# What does RimI want from a minibinder?

A histidine on one strand of the target sits just where the C-terminal end of an 87-residue minibinder comes to rest. That target is the ribosomal protein S18 acetylase RimI from Rhodospirillales. Every structure and outcome here is a model's prediction, untested by experiment.

Target sequence: MPAGEGVRIAIRSARSADSERCAEIFLHGRRQAFSWQPADRFGLDDYYDCVREDSVLVAEADGTVVGFVSLDPQAGVIHNLFIDPGWHKRGIGSALLREALALLRGGPHPVELACAARNAAARAFYERNGWTPVSTPSDQPDALVLYRLSRAG

Starting binder: GRRYTEEELKEILREVIAEDDVEAAVRHFVFLLVSRYGGDVHEIVEADGARIEIIAEHVGPLFYRVKARYRDPSGKVYNYKMKFQAI

Predicted complex (target, then binder):
């Protein structure tokens, strides 16, 4: 039990039945994280297109899906990491990342992710978790920063 | 955003040629273009006997789908499909 007091957190592969809940987490997570975009630029159906062809892991808290990570294990890329806002700051994001990294270790490529440059909270989270920026973002509203996971020296 | 000049693009391609991990190098090149241009990309770049074509579609906020075809100086061809999504 890696996360919050008295609540069991389990990380597992997503099932098809999880998709509607993950789509809700994705929609609300992106509206909150990318608040400089009009909220109606994000739709519930975006999840299905965005995670197509990805591996997906979910975090369950007492049987309820509260977060997910999606990744391409062959390319070494994490594409999405979103937690239900009511469950932030309980170690769930770190637990999902740790399990995703277990799937990516041993691959031939550096492990990478793209983060919105304006999402200061996410950038701080990744940098605390060993990720280093390897690009300089432009000044555009939707600028991205590419992060690479630092290897143990 | 501001576009790269032809010479800047050739210099980035030379860096790809120098890298051992071709896929990661191509991904980085693609990332520089999508992050700089902020929209659809179609670039063809040649330098030092290598050629790369990058086609990126801006499919939604903070989301790109990309195809890249890279031919290295020895003539070996690499085809990649990628996506970039903000977290």
């Amino acid at each position: 039990m890696p996360a919050g007091e008295g609540v069991r957190i389990a990380i597992r592969s997503a099932r098809s039945a999880d998709s509607e809940r993950c789509a809700e987490i994705f929609l609300h997570g992106r509206r909150q994280a990318f608040s400089w975009q009009p909220a109606d630029r994000f739709g519930l159906d975006d999840y299905y297109d965005c995670v197509r062809e990805d591996s997906v892991l979910v975090a369950e808290a007492d049987g309820t899906v509260v977060g997910f990570v999606s990744l391409d294990p062959q390319a070494g890329v994490i594409h999405n990491l979103f937690i239900d806002p009511g469950w932030h700051k309980r170690g769930i994001g770190s637990a999902l990342l740790r399990e995703a990294l277990a799937l990516l270790r041993g691959g031939p490529h550096p492990v990478e992710l793209a983060c919105a440059a304006r999402n200061a909270a996410a950038r701080a989270f990744y940098e605390r978790n060993g990720w280093t920026p390897v690009s300089t973002p432009s000044d555009q509203p939707d600028a991205l920063v590419l992060y690479r996971l630092s290897r143990a020296g | 955003g501001r576009r790269y000049t032809e010479e800047e693009l050739k210099e980035i391609l030379r860096e790809v040629i120098a890298e051992d991990d071709v896929e990661a190098a191509v991904r980085h090149f693609v990332f520089l273009l999508v992050s700089r241009y902020g929209g659809d990309v179609h670039e063809i770049v040649e330098a030092d006997g290598a050629r790369i074509e990058i086609i990126a579609e801006h499919v939604g906020p903070l989301f790109y789908r990309v195809k890249a075809r890279y031919r290295d100086p020895s003539g070996k061809v690499y085809n990649y499909k990628m996506k970039f999504q903000a977290i």

Each variant mutates the binder and is compared with the running best, initially the starting design. Only improvements are carried forward.

## 1. Tyr64 to Ile

Tyr64, on the binder's third strand, rests against target Leu144. Is a mutation to Ile likely to hurt the interaction?

Result: Yes, it is predicted to hurt. Ile only grazes Leu144, and binder Arg65 loses its salt bridge to target Asp49. The shorter side chain probably lacks the reach of an aromatic ring.

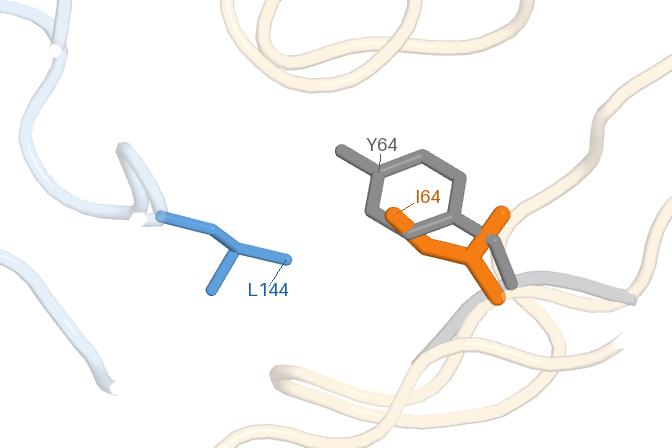
Tyr64 to Ile beside target Leu144, with the old side chain gray, the new one orange and the target blue. In every panel, a dashed line is a polar contact in that particular model; the discussion ignores those that don't recur across predictions.

## 2. Leu62 to Asn

Leu62, in a binder loop, nestles among target Phe34, Ala116 and Asp142. Does Asn here hurt or help binding?

Result: It hurts predicted binding. Of those partners Asn keeps only Phe34, which suggests that a polar amide is a poor match for this largely nonpolar patch.

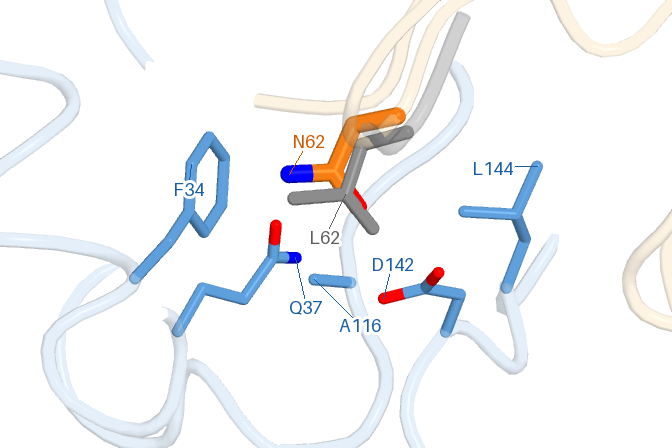
Leu62 to Asn, with target Phe34, Ala116 and Asp142.

## 3. Gln85 to Ala

Gln85, on the binder's fourth strand, touches target Cys50 and His79 and hydrogen-bonds to the Cys50 backbone. How would Ala change engagement with the target?

Result: Modelled engagement is about the same. Ala merely brushes target His79, Asn80 and Ala114, so the glutamine's contacts seem to bring little net benefit.

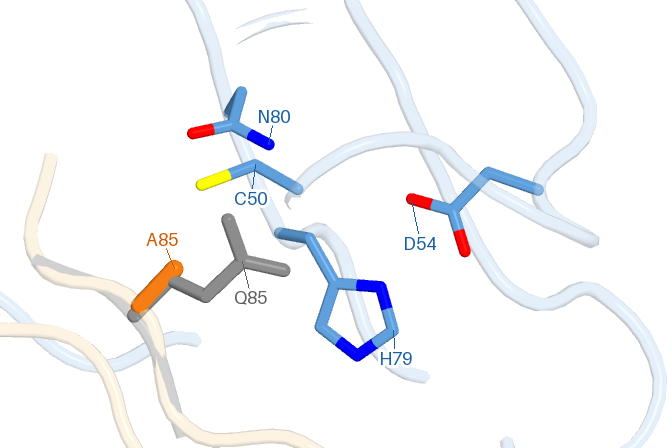
Gln85 to Ala, with target Cys50, His79 and Asn80.

## 4. Gly1 to Met

Gly1, at the binder's N-terminus, skims target Gln140. Is Met likely to harm the interaction?

Result: No, the predicted interaction hardly changes. Met makes the same glancing contact, so its added bulk apparently finds little to do.

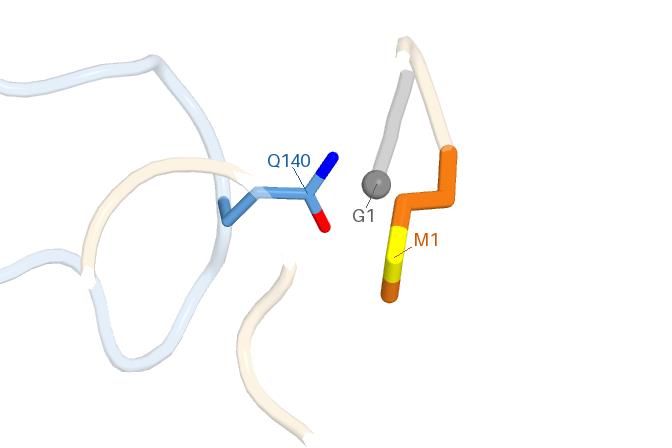
Gly1 to Met near target Gln140.

## 5. Gln85 to Thr

Binder Gln85 still lies against target Cys50 and His79. Does a mutation to Thr hurt or help?

Result: It helps predicted binding, and Thr85 enters the running best. Thr trades the glutamine's contacts for a hydrogen bond to the His79 backbone. A short hydroxyl side chain may suit this spot because it can bond without immobilizing a long, flexible arm.

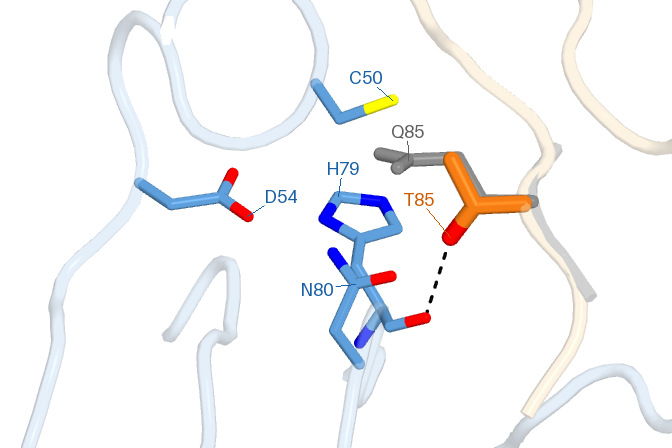
Gln85 to Thr, with target Cys50, His79 and Asn80.

## 6. Tyr64 to Trp and Thr85 to Ser

In the running best, Tyr64 lightly touches target Gln140 and Leu144, while Thr85 bonds to the backbone of target His79. How would Trp64 with Ser85 change engagement?

Result: Computed engagement stays much as it is. Trp leans on Leu144, and Ser touches His79 and hydrogen-bonds to target Asn80. Keeping both an aromatic ring and a small hydroxyl may explain this, though opposing effects could also cancel.

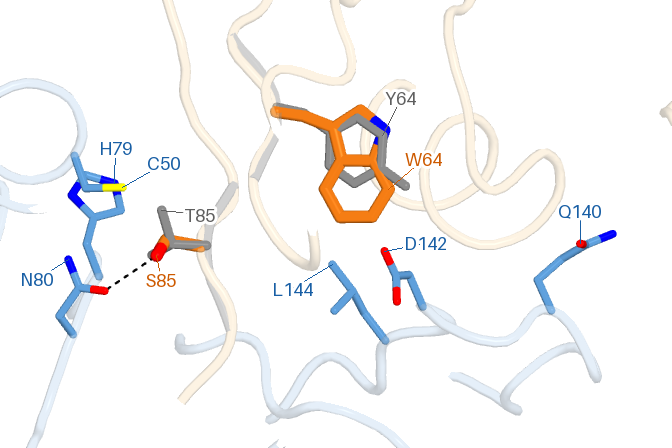
Tyr64 to Trp and Thr85 to Ser, with target His79, Asn80 and Leu144.

## 7. Arg65 to Lys and Phe84 to Tyr

Binder Arg65 forms a salt bridge with target Asp49 and hydrogen-bonds to its backbone, while binder Phe84 has no steady target partner. Are Lys65 and Tyr84 likely to hurt?

Result: Yes, the pair is predicted to weaken binding. Lys keeps the salt bridge but not the backbone bond, and Tyr scarcely reaches target Leu144. The missing bond may matter, but contacts also shift elsewhere and neither mutation is tried alone.

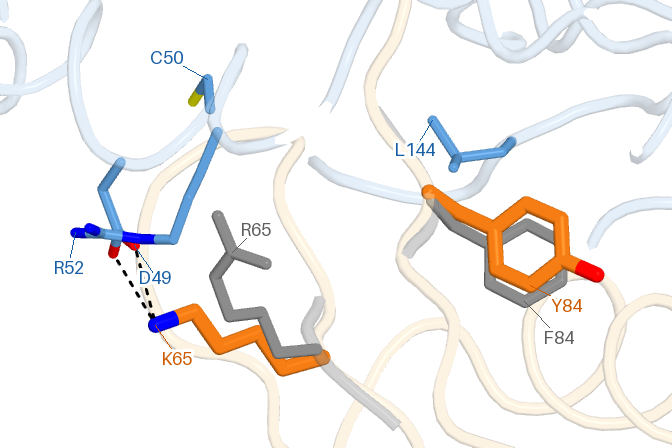
Arg65 to Lys and Phe84 to Tyr, with target Asp49 and Leu144.

## 8. Phe31 to Arg and Ser35 to Asn

On the binder's second helix, Phe31 covers target Ser135, Leu144, Val145 and Leu146, and Ser35 hydrogen-bonds with target Ser138, Gln140 and Leu144. Do Arg31 and Asn35 hurt or help?

Result: Together they hurt modelled binding. Arg gains a salt bridge to target Glu112 but keeps only Leu146 of the ring's partners. Asn retains the bonds to Ser138 and Leu144. Lost nonpolar packing is a plausible cause, although the pair does not isolate it.

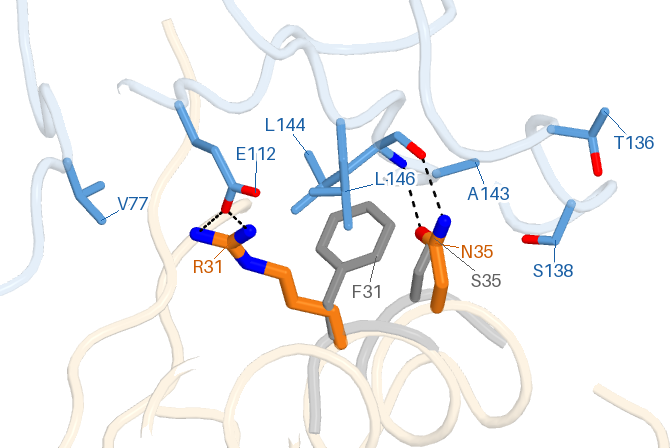
Phe31 to Arg and Ser35 to Asn, with target Glu112, Ser138, Leu144 and Leu146.

## 9. Phe31 to Gln

Binder Phe31 spans target Ser135 and the strand from Leu144 to Leu146. How would Gln alone change engagement?

Result: It greatly weakens predicted engagement. Gln holds only Leu146, and along the same helix binder Glu23 lets go of target His109. The broad hydrophobic ring appears to seat this helix in a way that a flexible polar side chain cannot.

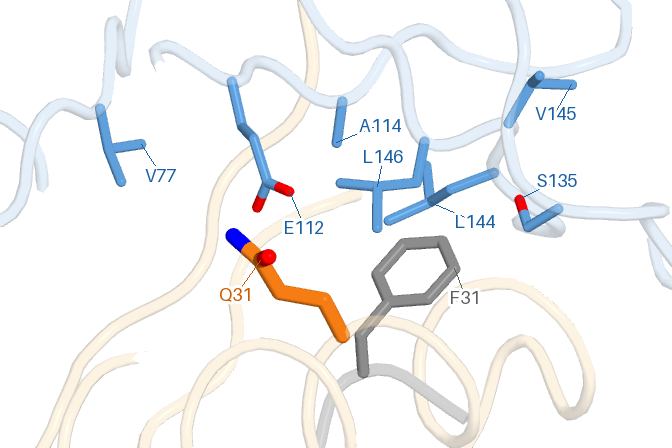
Phe31 to Gln, with target Ser135, Leu144, Val145 and Leu146.

## 10. Val34 to Tyr and Gly38 to His

Val34 on the binder's second helix and Gly38 in the following loop both graze target Gln140. Are Tyr34 and His38 likely to hurt the interaction?

Result: Yes, the predicted loss is large. Tyr meets target Leu144 and His meets Gln140, but binder Phe31 slips off target Ser135 and Leu144. The added bulk of either or both may displace that ring, costing more than the new contacts repay.

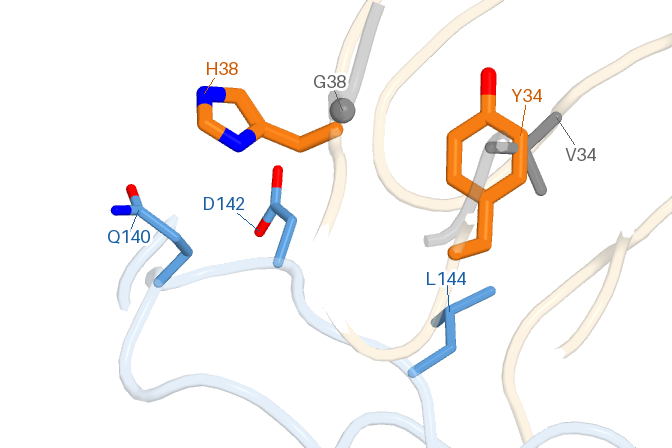
Val34 to Tyr and Gly38 to His, with target Gln140, Asp142 and Leu144.

## 11. Ile87 to Ala

Ile87, the binder's last residue, presses against target Ile78, His79, Asn80, Leu81, Leu113 and Tyr126, and bonds backbone to backbone with target Ala114. Does Ala hurt or help?

Result: It helps in the model, and Ala87 joins Thr85 in the running best. Ala keeps the Ala114 bond, while its packing shrinks to Asn80 and Leu113. The contacts alone do not explain the gain; Ile may be too large to sit comfortably here.

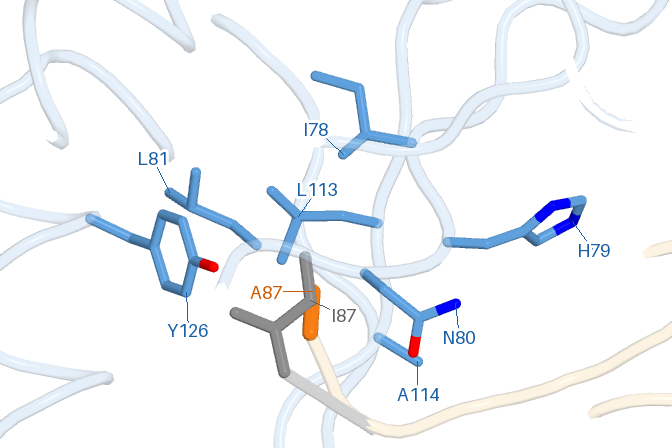
Ile87 to Ala, with target Asn80, Leu113, Ala114 and Tyr126.

## 12. Glu23 to Leu and Ser35 to Asp

Binder Glu23 touches and hydrogen-bonds to target His109. Binder Ser35 bonds through its backbone to target Ser138 and Gln140, and through its hydroxyl to the backbone of target Leu144. How would Leu23 with Asp35 change engagement?

Result: They strengthen predicted engagement, and both pass into the running best. Leu lies against target Ala75 and His109. Asp preserves the serine's bonds, adds others to the side chain and backbone of Ser138, and rests on Leu144. Binder Arg27 also gains a salt bridge to target Glu112. The packing, the richer polar network or both could be responsible.

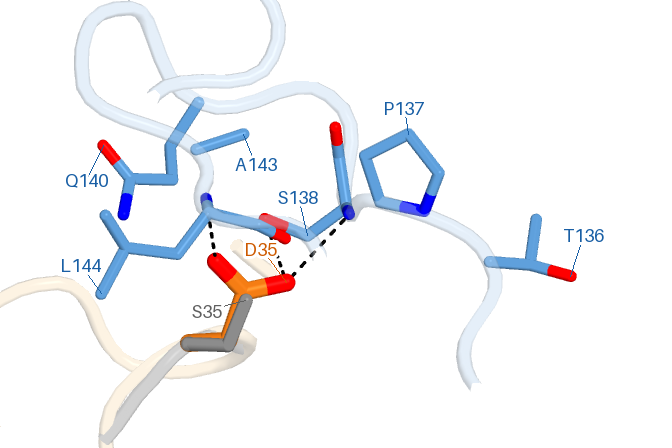
Ser35 to Asp, with target Ser138, Gln140 and Leu144.

## 13. Leu62 to Phe

Binder Leu62 remains among target Phe34, Ala116 and Asp142. Is Phe likely to hurt?

Result: No, the interaction is expected to stay about the same. The ring keeps those partners and also reaches target Trp36, Gln37 and Phe42. Set beside the Asn variant, this suggests that nonpolar character matters more here than extra size.

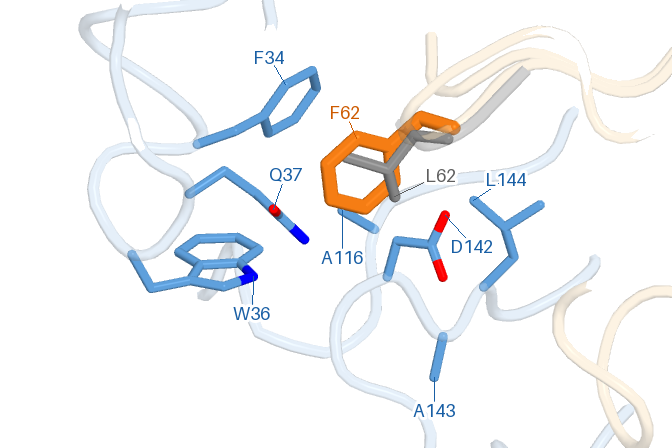
Leu62 to Phe, with target Phe34, Trp36, Gln37, Ala116 and Asp142.

## 14. Gly60 to Met

Gly60, on the binder's second strand, makes no lasting contact with the target. Does Met hurt or help binding?

Result: Neither, by the prediction. Met reaches target Asp46 and Cys50, but the cost of ordering its flexible chain may offset that packing.

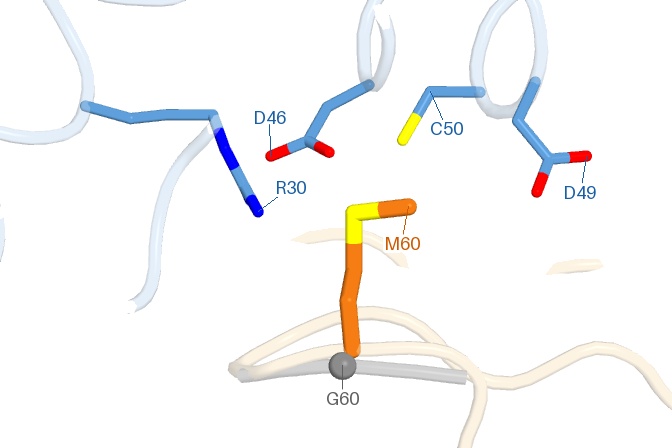
Gly60 to Met, with target Asp46 and Cys50.

## 15. His28 to Arg and Phe63 to Tyr

Binder His28 hydrogen-bonds to target Glu112 and Arg148 and touches Val134 and Leu146. Binder Phe63 rests on target Asp49 and Cys50. How would Arg28 with Tyr63 change engagement?

Result: They leave computed engagement essentially unchanged. Both keep the packing, and Tyr adds hydrogen bonds to Asp49. Arg swaps the histidine's bonds for one to the Val134 backbone and brings positive charge near Arg148, so gains and losses may balance.

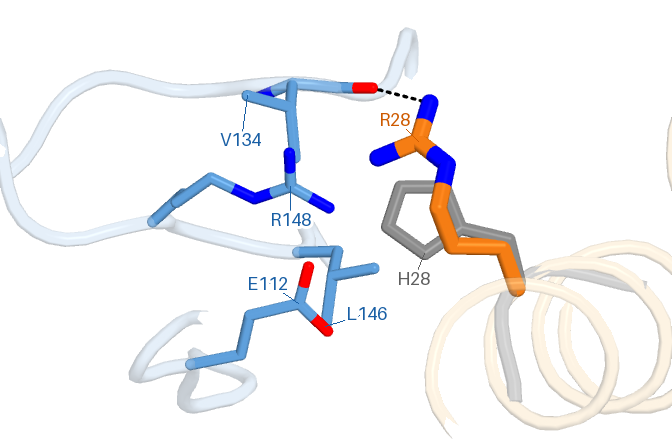
His28 to Arg, with target Glu112, Val134, Leu146 and Arg148.

## 16. Lys83 to Asp

Lys83, on the binder's fourth strand, forms a salt bridge with target Asp54, bonds to the target backbone at Cys50 and Arg52, and touches His79. Is reversing its charge with Asp likely to hurt?

Result: No, predicted binding is about the same. Those contacts give way to a bond from the Asp backbone to His79, while binder Arg65 regains a bond to the backbone of target Asp49. The lysine's polar contacts may barely outweigh those it could make with water.

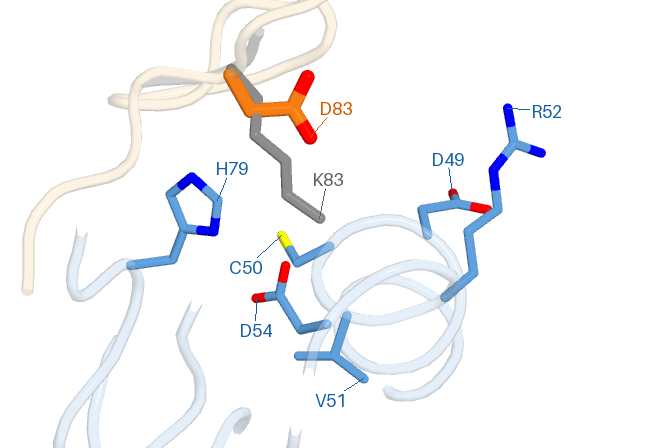
Lys83 to Asp, with target Cys50, Arg52, Asp54 and His79.

## 17. Pro61 to Gln

Pro61, in a binder loop, sits against target Gln37, Arg41 and Phe42, with its backbone bonded to target Arg30. Does Gln hurt or help?

Result: Neither, in the model. Gln hydrogen-bonds to Gln37 instead of packing against it and keeps the other partners, so the proline ring seems dispensable.

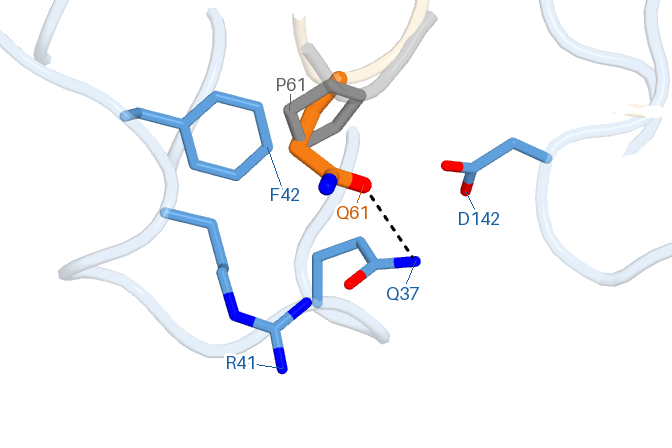
Pro61 to Gln, with target Gln37, Arg41 and Phe42.

## Which design ranks highest?

The overall best is variant 12, which carries Glu23 to Leu, Ser35 to Asp, Gln85 to Thr and Ile87 to Ala. It ranks far above the start in predicted binding, and its interface is modelled with confidence.

Final binder: GRRYTEEELKEILREVIAEDDVLAAVRHFVFLLVDRYGGDVHEIVEADGARIEIIAEHVGPLFYRVKARYRDPSGKVYNYKMKFTAA

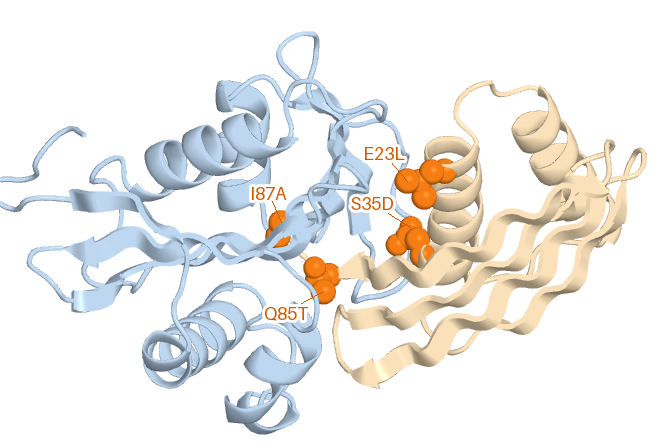
The final complex, with the target pale blue, the binder pale orange and the side chains that differ from the start as orange spheres.

## What do the predictions favor?

They favor hydrophobic anchors at binder positions 31 and 62. Phe31, lying across the target strand from Leu144 to Leu146, has the strongest support. Position 62 accepts Leu or Phe against target Phe34 and Ala116. An aromatic residue at binder position 64 also seems preferred, and Arg65 is the safer choice opposite target Asp49, though that evidence comes from a paired mutation.

Near the binder's C-terminus, the predictions favor small residues: Thr, or perhaps Ser, at 85 beside target His79, and Ala at 87 with its backbone bonded to target Ala114. On the second helix they favor Leu23 and Asp35 as a pair, facing target His109 and Ser138 respectively.

The changes to avoid are polar replacements for the anchors, Ile at 64, and bulky residues at 34 and 38 together. Extra contacts alone are a poor guide, since Met60 and Phe62 both touch more of the target without improving predicted binding.